Tuning a minibinder against TIM50

The target is the mitochondrial import inner membrane translocase subunit TIM50 from Ichthyophthirius multifiliis.

Target sequence: MITEFRKYLSLIYRGLIYSTKCLRGPSDQYIQTKQVELQQPKKQTGNTLFLDLDETLIHSCSLNENPDVILKVGEINEPQFHIGFRIRPYCMDFLKALVEYWDIYIFTASSSTYSNAIINYLDPERKYINGILNRSNCMETKNGFFIKDLRIAKGKDLRKIILVDNLSHSFGFQIDNGIPILEWHHNKYDEELKHLTGYLIEASQVEDIRVFNRQKLKLQELIKNNINDL

Starting binder sequence: MKKIKKLPNGELDLASDPQVKEDVKIILFLMGDSEDKDLTEEQKDKKVDKFIEENKDDLNDLFQELLEEDEEEEKKNQ

Modelled complex:
Amino acid sequence: MITEFRKYLSLIYRGLIYSTKCLRGPSDQYIQTKQVELQQPKKQTGNTLFLDLDETLIHSCSLNENPDVILKVGEINEPQFHIGFRIRPYCMDFLKALVEYWDIYIFTASSSTYSNAIINYLDPERKYINGILNRSNCMETKNGFFIKDLRIAKGKDLRKIILVDNLSHSFGFQIDNGIPILEWHHNKYDEELKHLTGYLIEASQVEDIRVFNRQKLKLQELIKNNINDL
Amino acid sequence: MKKIKKLPNGELDLASDPQVKEDVKIILFLMGDSEDKDLTEEQKDKKVDKFIEENKDDLNDLFQELLEEDEEEEKKNQ
């Protein structure tokens, strides 16, 4: 109980409080330069789910740390390298259950080569994941943090978007669209994705997901209680 | 982070700070399992009070660390 409490407190306090105090949002002009059209979903559910990759769905590790999967990556005529990673419990069950309720995309601060390789392994036919946003789609701060500003998703309604991330600053510009999840490395008994499945199914049924999420998670109350006038 | 009153011995007076209690409540029930969804607000408040009392030393250390880090981070990222 106290150990998990510390992890949640640290995740929320350091990421969101810092972001609120120290970061300013980008200009409208800058957002326009970053806007992208998401790949068309196979099913148009009306809801958009962005999922972080590393420490949220999988964890990369060295080849001698017993990865679940080892991939050889590289284009023909380019240097080849290996990626070892573990898959979080319930990952595929989570995606399968949610594809009827959410148009699912990956939004990662990692490189395109790395993220494509992992998603091609997890979902080679793109049955569940419609597309990938990578590091080039993030807003990098002066301190090296990557913010995932949801306004770059051209034509998408913020009332219908969720971003799940183990780094809460990732949704620092749209806090009510964010769901913090504890980072994962190797615990085979982790059930965070299982519990999140039920929450996201419920969230998919409301008119404004931000109102629902704000009332359930109360992240804005934590920030309000801990932000003093500068 | 708001200032939390200190006791004469230098420890944080967590039990008397209503914002600390509210923050603990939010986080504790953000973590919650299926049994917690049926609790009344009074039952939730009792659970929060019990948690703070049982974990007083750990919570004191944790909030002290966060206050110190918050001050250092603000100075570095002006």

Every structure and binding effect described here is computed rather than measured.

What does F51G, in the binder's third helix, do to the starting design?

Result: Predicted affinity decreases sharply. Phe51 lies against the target's Met1, Ile2 and Phe5, and with glycine there the binder has no reliably modelled position. Losing the ring probably uncovers this hydrophobic patch, and glycine may also loosen the helix. The starting design remains the template, the best design so far, which only a better variant replaces.

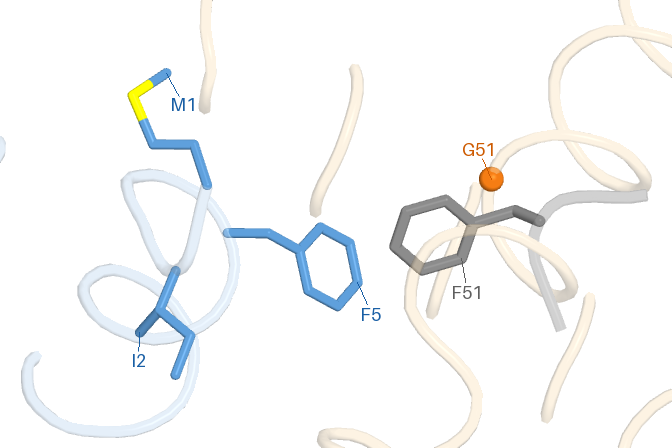
F51G beside target Met1, Ile2 and Phe5, with the old side chain in gray, the new residue in orange and the target's residues in blue. Dashes in these pictures mark polar contacts in a single prediction; a bond that most other predictions lack is treated as absent in the text.

How does I26A, in the first helix, fare?

Result: This variant is predicted to bind far worse. Ile26 nestles against the target's Lys218, Glu221 and Leu222, whereas the alanine variant yields no dependable complex. A lone methyl group is probably too short to fill that space.

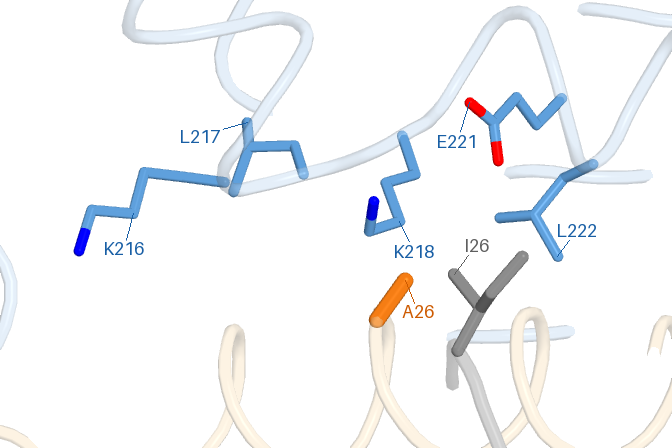
I26A with target Lys216, Leu217, Lys218, Glu221 and Leu222.

What happens with F51Y?

Result: It falls far behind in the prediction, and its placement on the target is uncertain. Tyrosine keeps the ring and adds only a hydroxyl, which suggests that the space by the target's Met1, Ile2 and Phe5 tolerates extra length or polarity poorly.

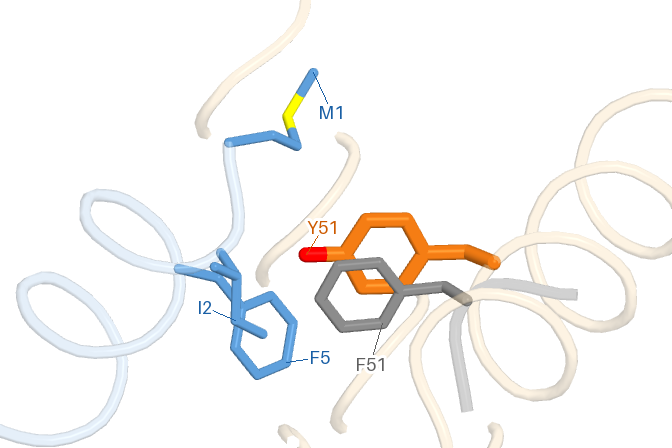
F51Y with target Met1, Ile2 and Phe5.

What about I27F, in the first helix?

Result: The variant underperforms in silico. Ile27 fits among the target's Phe5, Leu9 and Leu222, but with phenylalanine no convincing binding mode emerges. Both side chains are hydrophobic, so the larger, flatter shape is the likely problem.

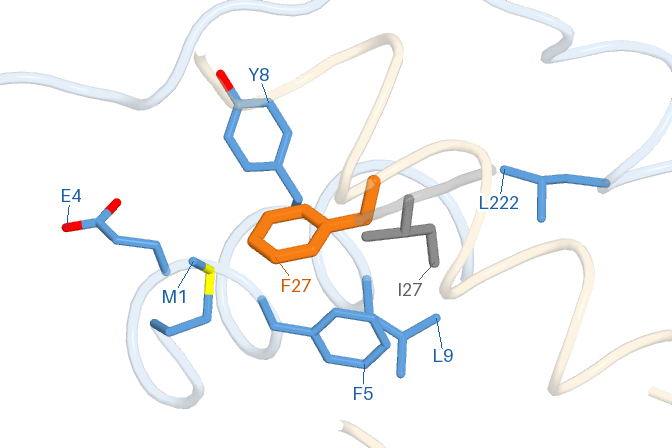
I27F, laid onto the template's pose, with target Met1, Glu4, Phe5, Tyr8, Leu9 and Leu222.

How do L30F in the first helix and F63A in the third work together?

Result: The modelled interface deteriorates badly. In the template, Leu30 rests on the target's Tyr8 and Leu217, while Phe63 only grazes target Leu9. The variant cannot be placed with confidence. Crowding at position 30 or lost support within the binder at 63 could each be responsible.

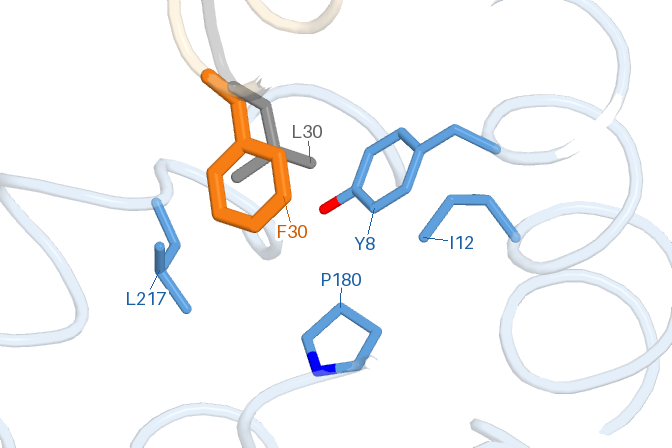
L30F with target Tyr8, Ile12, Pro180 and Leu217.

What comes of pairing I27T and M31Q in the first helix?

Result: Predicted affinity decreases. Binder Ile27 and Met31 both touch target Phe5, and Met31 also reaches the target's Met1, Glu4 and Tyr8. With both replaced, the bound arrangement becomes unclear. Polar groups probably suit this largely oily surface poorly, though neither substitution can be singled out.

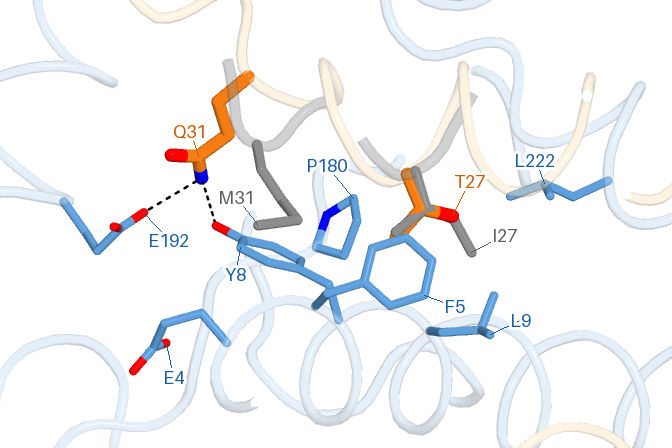
I27T and M31Q with target Glu4, Phe5, Tyr8, Leu9, Pro180, Glu192 and Leu222.

What do D23I in the first helix and L62E in the third do?

Result: The pair comes out ahead in the prediction, and both enter the template. Ile23 keeps the contact with target Leu222 but gives up aspartate's hydrogen bonds to target Asn225 and Asn226. Glu62 lets go of the target's Phe5 and Leu9 and forms a salt bridge with its Arg6, which leucine only leaned on.

The binder also shifts, bringing its Ile26 to target Leu217 and its Ile27 to target Tyr8. Isoleucine suits a leucine neighbour and glutamate complements arginine, but this variant cannot show which matters.

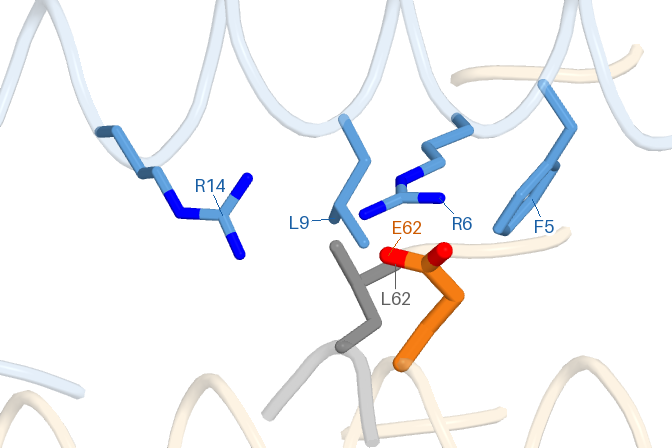
L62E with target Phe5, Arg6, Leu9 and Arg14.

How does the new template respond to V24Y and E69K?

Result: Predicted binding is much worse, and the model gives no trustworthy pose. Val24, in the first helix, touches target Phe5, where tyrosine may be too bulky. Glu69, in the third, forms a salt bridge with target Arg14, which lysine would be expected to repel. Either could explain the loss.

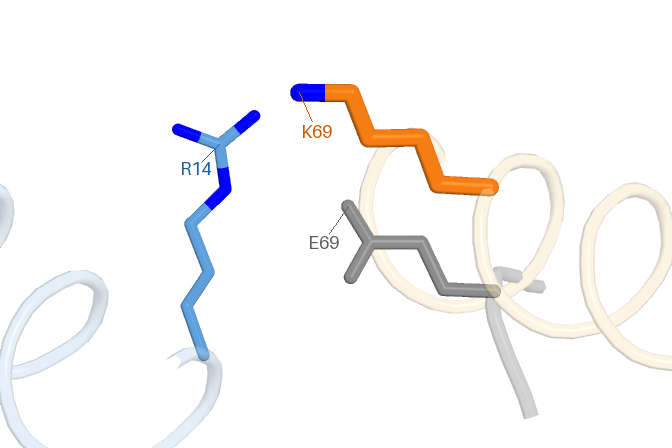
E69K with target Arg14.

What is the effect of S16N, in the loop before the first helix?

Result: Predicted affinity increases, and Asn16 is carried forward. Neither serine nor asparagine makes a lasting contact with the target. Elsewhere, binder Ile23 gains a contact with target Tyr13, and binder Asp70 trades its hydrogen bond to that tyrosine for a salt bridge with target Lys21. The benefit appears indirect, and the contacts do not establish its cause.

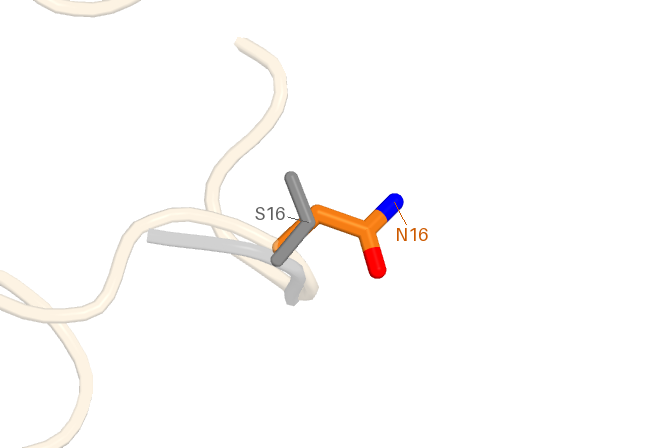
S16N, with no target residue near enough to be drawn.

What about E69L?

Result: The prediction is about level, so the template keeps Glu69. Leucine loses the salt bridge to target Arg14 but lies against the same residue. Arginine has a hydrocarbon stem as well as a charge, so packing may make up for the lost pairing.

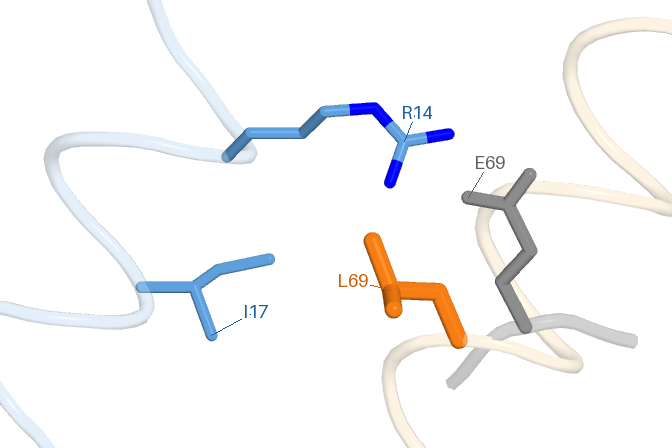
E69L with target Arg14 and Ile17.

How do K2E, in the opening loop, and I23L fare together?

Result: The variant is predicted to bind worse. Binder Lys2 forms a salt bridge with target Asp229, and Glu2 replaces it with two neighbouring negative charges. Meanwhile, Leu23 touches the target's Leu9 and Leu222 instead of its Tyr13. Repulsion is a plausible cause, but the altered packing may contribute.

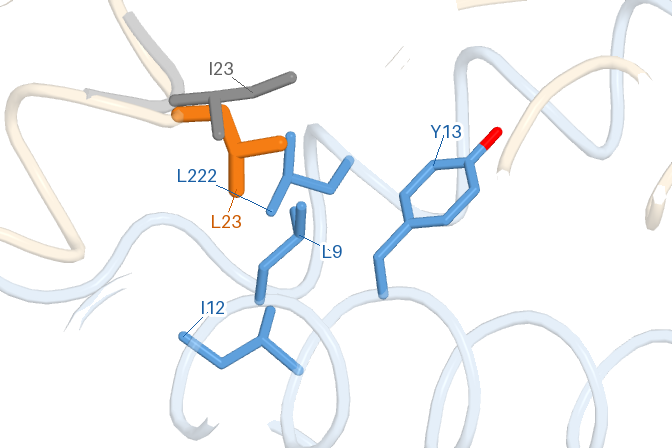
I23L with target Leu9, Ile12, Tyr13 and Leu222.

What does E22L do in the first helix?

Result: The modelled interface improves, and Leu22 joins the template. Glu22 forms a salt bridge with target Lys218, whereas leucine spreads across the target's Lys218, Glu221 and Leu222. Covering that leucine and the stems of two charged residues is probably worth more than the ion pair. Nearby, binder Ile26 gains target Ile12, while it and binder Leu30 leave target Leu217.

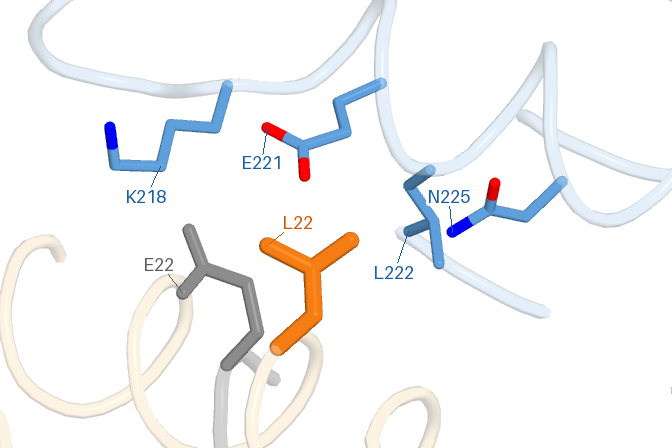
E22L with target Lys218, Glu221, Leu222 and Asn225.

What happens with G32L, in the loop after the first helix?

Result: Predicted affinity is essentially unchanged, and Gly32 stays. Glycine just brushes target His195, and leucine finds no consistent partner, so the added bulk seems to go unused. A salt bridge appears between binder Glu41 and target Lys218, with no net benefit.

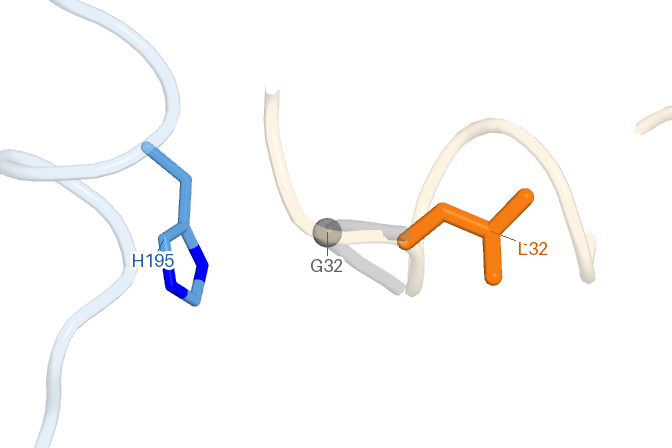
G32L with target His195.

How does the combination of I27V and E62K turn out?

Result: It underperforms in silico by a wide margin. Valine, one carbon smaller, keeps the target's Phe5 and Tyr8 but no longer reaches its Leu9 and Ile12. Lys62 gains a hydrogen bond to target Ser10, yet loses the salt bridge to target Arg6 and brings positive charge near target Arg14. Thinner packing and repulsion may both count.

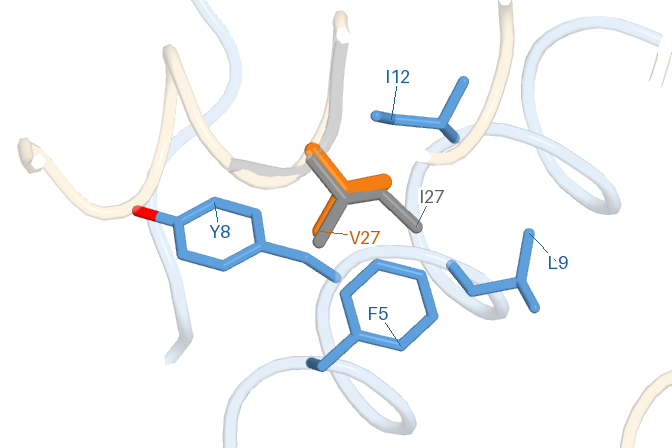
I27V with target Phe5, Tyr8, Leu9 and Ile12.

What about E62L, which restores the starting residue?

Result: The two designs roughly tie in the prediction, and Glu62 stays. Leucine lies on the target's Ile2, Phe5 and Arg6, while binder Glu65 takes over the salt bridge to that arginine. Glu62 therefore looks dispensable. This hints that D23I drove the earlier paired gain, although the template has changed since.

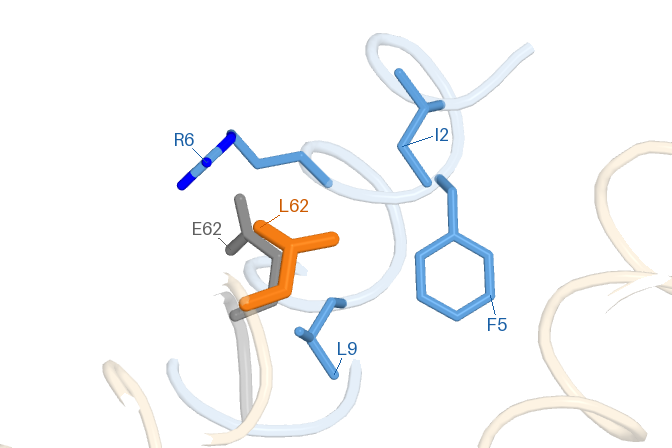
E62L with target Ile2, Phe5, Arg6 and Leu9.

What do F29E and M31L do at the end of the first helix?

Result: The modelled interface deteriorates. Phe29 covers the target's Tyr199, Lys216 and Leu217, of which glutamate retains only the lysine. Leu31 keeps the target's Met1, Glu4 and Tyr8 but loses its Phe5. A charged group is probably a poor stand-in for the ring, though the two effects cannot be separated.

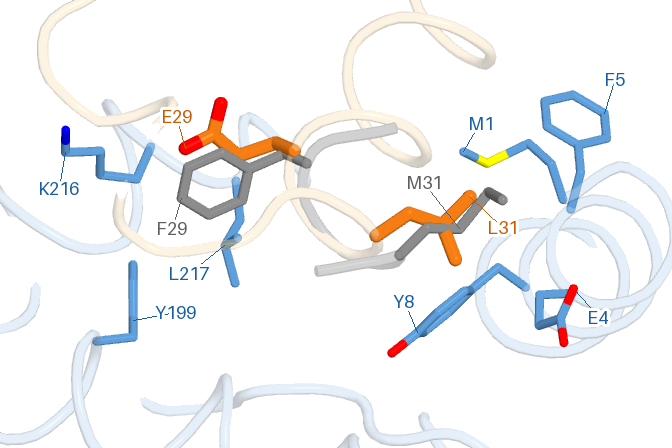
M31L and F29E with target Met1, Glu4, Phe5, Tyr8, Tyr199, Lys216 and Leu217.

How does I26L fare?

Result: Predicted affinity decreases steeply. Leucine still touches target Ile12, but exchanges the target's Lys218 and Leu222 for its Leu217 and Leu219. Binder Ile27 also loses target Ile12. Leucine and isoleucine are the same size, so the position of the branch appears to govern the fit.

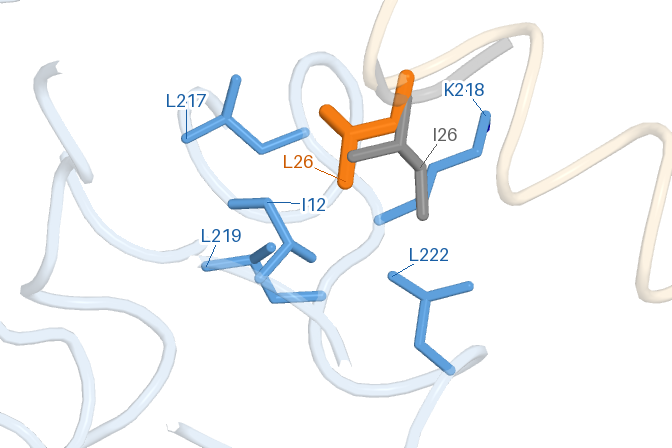
I26L with target Ile12, Leu217, Lys218, Leu219 and Leu222.

What comes of D33S, in the loop after the first helix, with D38K in the second helix?

Result: The variant outperforms the template in silico, and both substitutions are kept. Neither aspartate has a stable target contact, nor does Lys38, and Ser33 only skims target His195. Elsewhere, binder Glu41 pairs with target Lys218, which also gains a like-charged neighbour in binder Lys25. Binder Phe63 meets target Phe5 as binder Met31 leaves it. Reducing negative charge may help this region settle, but the contacts offer no clear explanation.

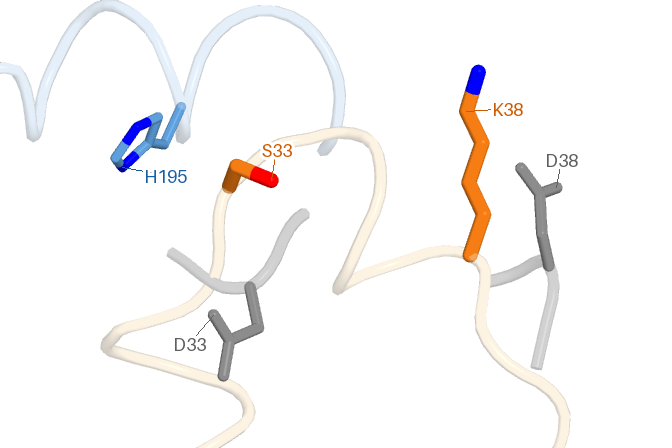
D33S and D38K with target His195.

This variant is the best overall. It carries S16N, E22L, D23I, D33S, D38K and L62E, has a confidently modelled interface, and is predicted to bind far better than the starting design.

Final binder sequence: MKKIKKLPNGELDLANDPQVKLIVKIILFLMGSSEDKKLTEEQKDKKVDKFIEENKDDLNDEFQELLEEDEEEEKKNQ

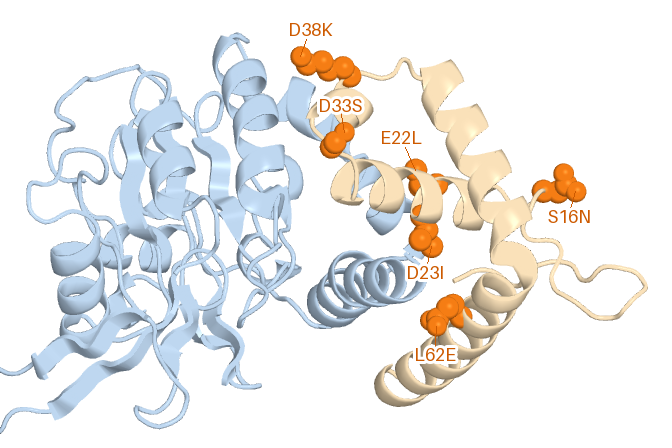
The final complex, with the target in pale blue, the binder in pale orange and the side chains that differ from the start as orange spheres.

The predictions favor a closely fitted hydrophobic face against the target's Phe5, Tyr8, Leu9, Ile12 and Leu222. On the binder, that means isoleucine at 26 and 27, phenylalanine at 51 and leucine at 22. Paired substitutions give less direct support for Ile23, Val24, Phe29, Leu30 and Met31. Smaller, bulkier or more polar replacements in this core tend to lower predicted affinity, and at 26 even different branching is costly.

Around the core, binder positions 62 and 69 accept either glutamate or leucine opposite the target's Arg6 and Arg14. The predictions also favor Asn16 and the Ser33 and Lys38 pair, apparently for indirect reasons. They argue against lysine at 62 or 69 and glutamate at 2, each of which would face a like charge on the target, though each is tested only alongside another substitution.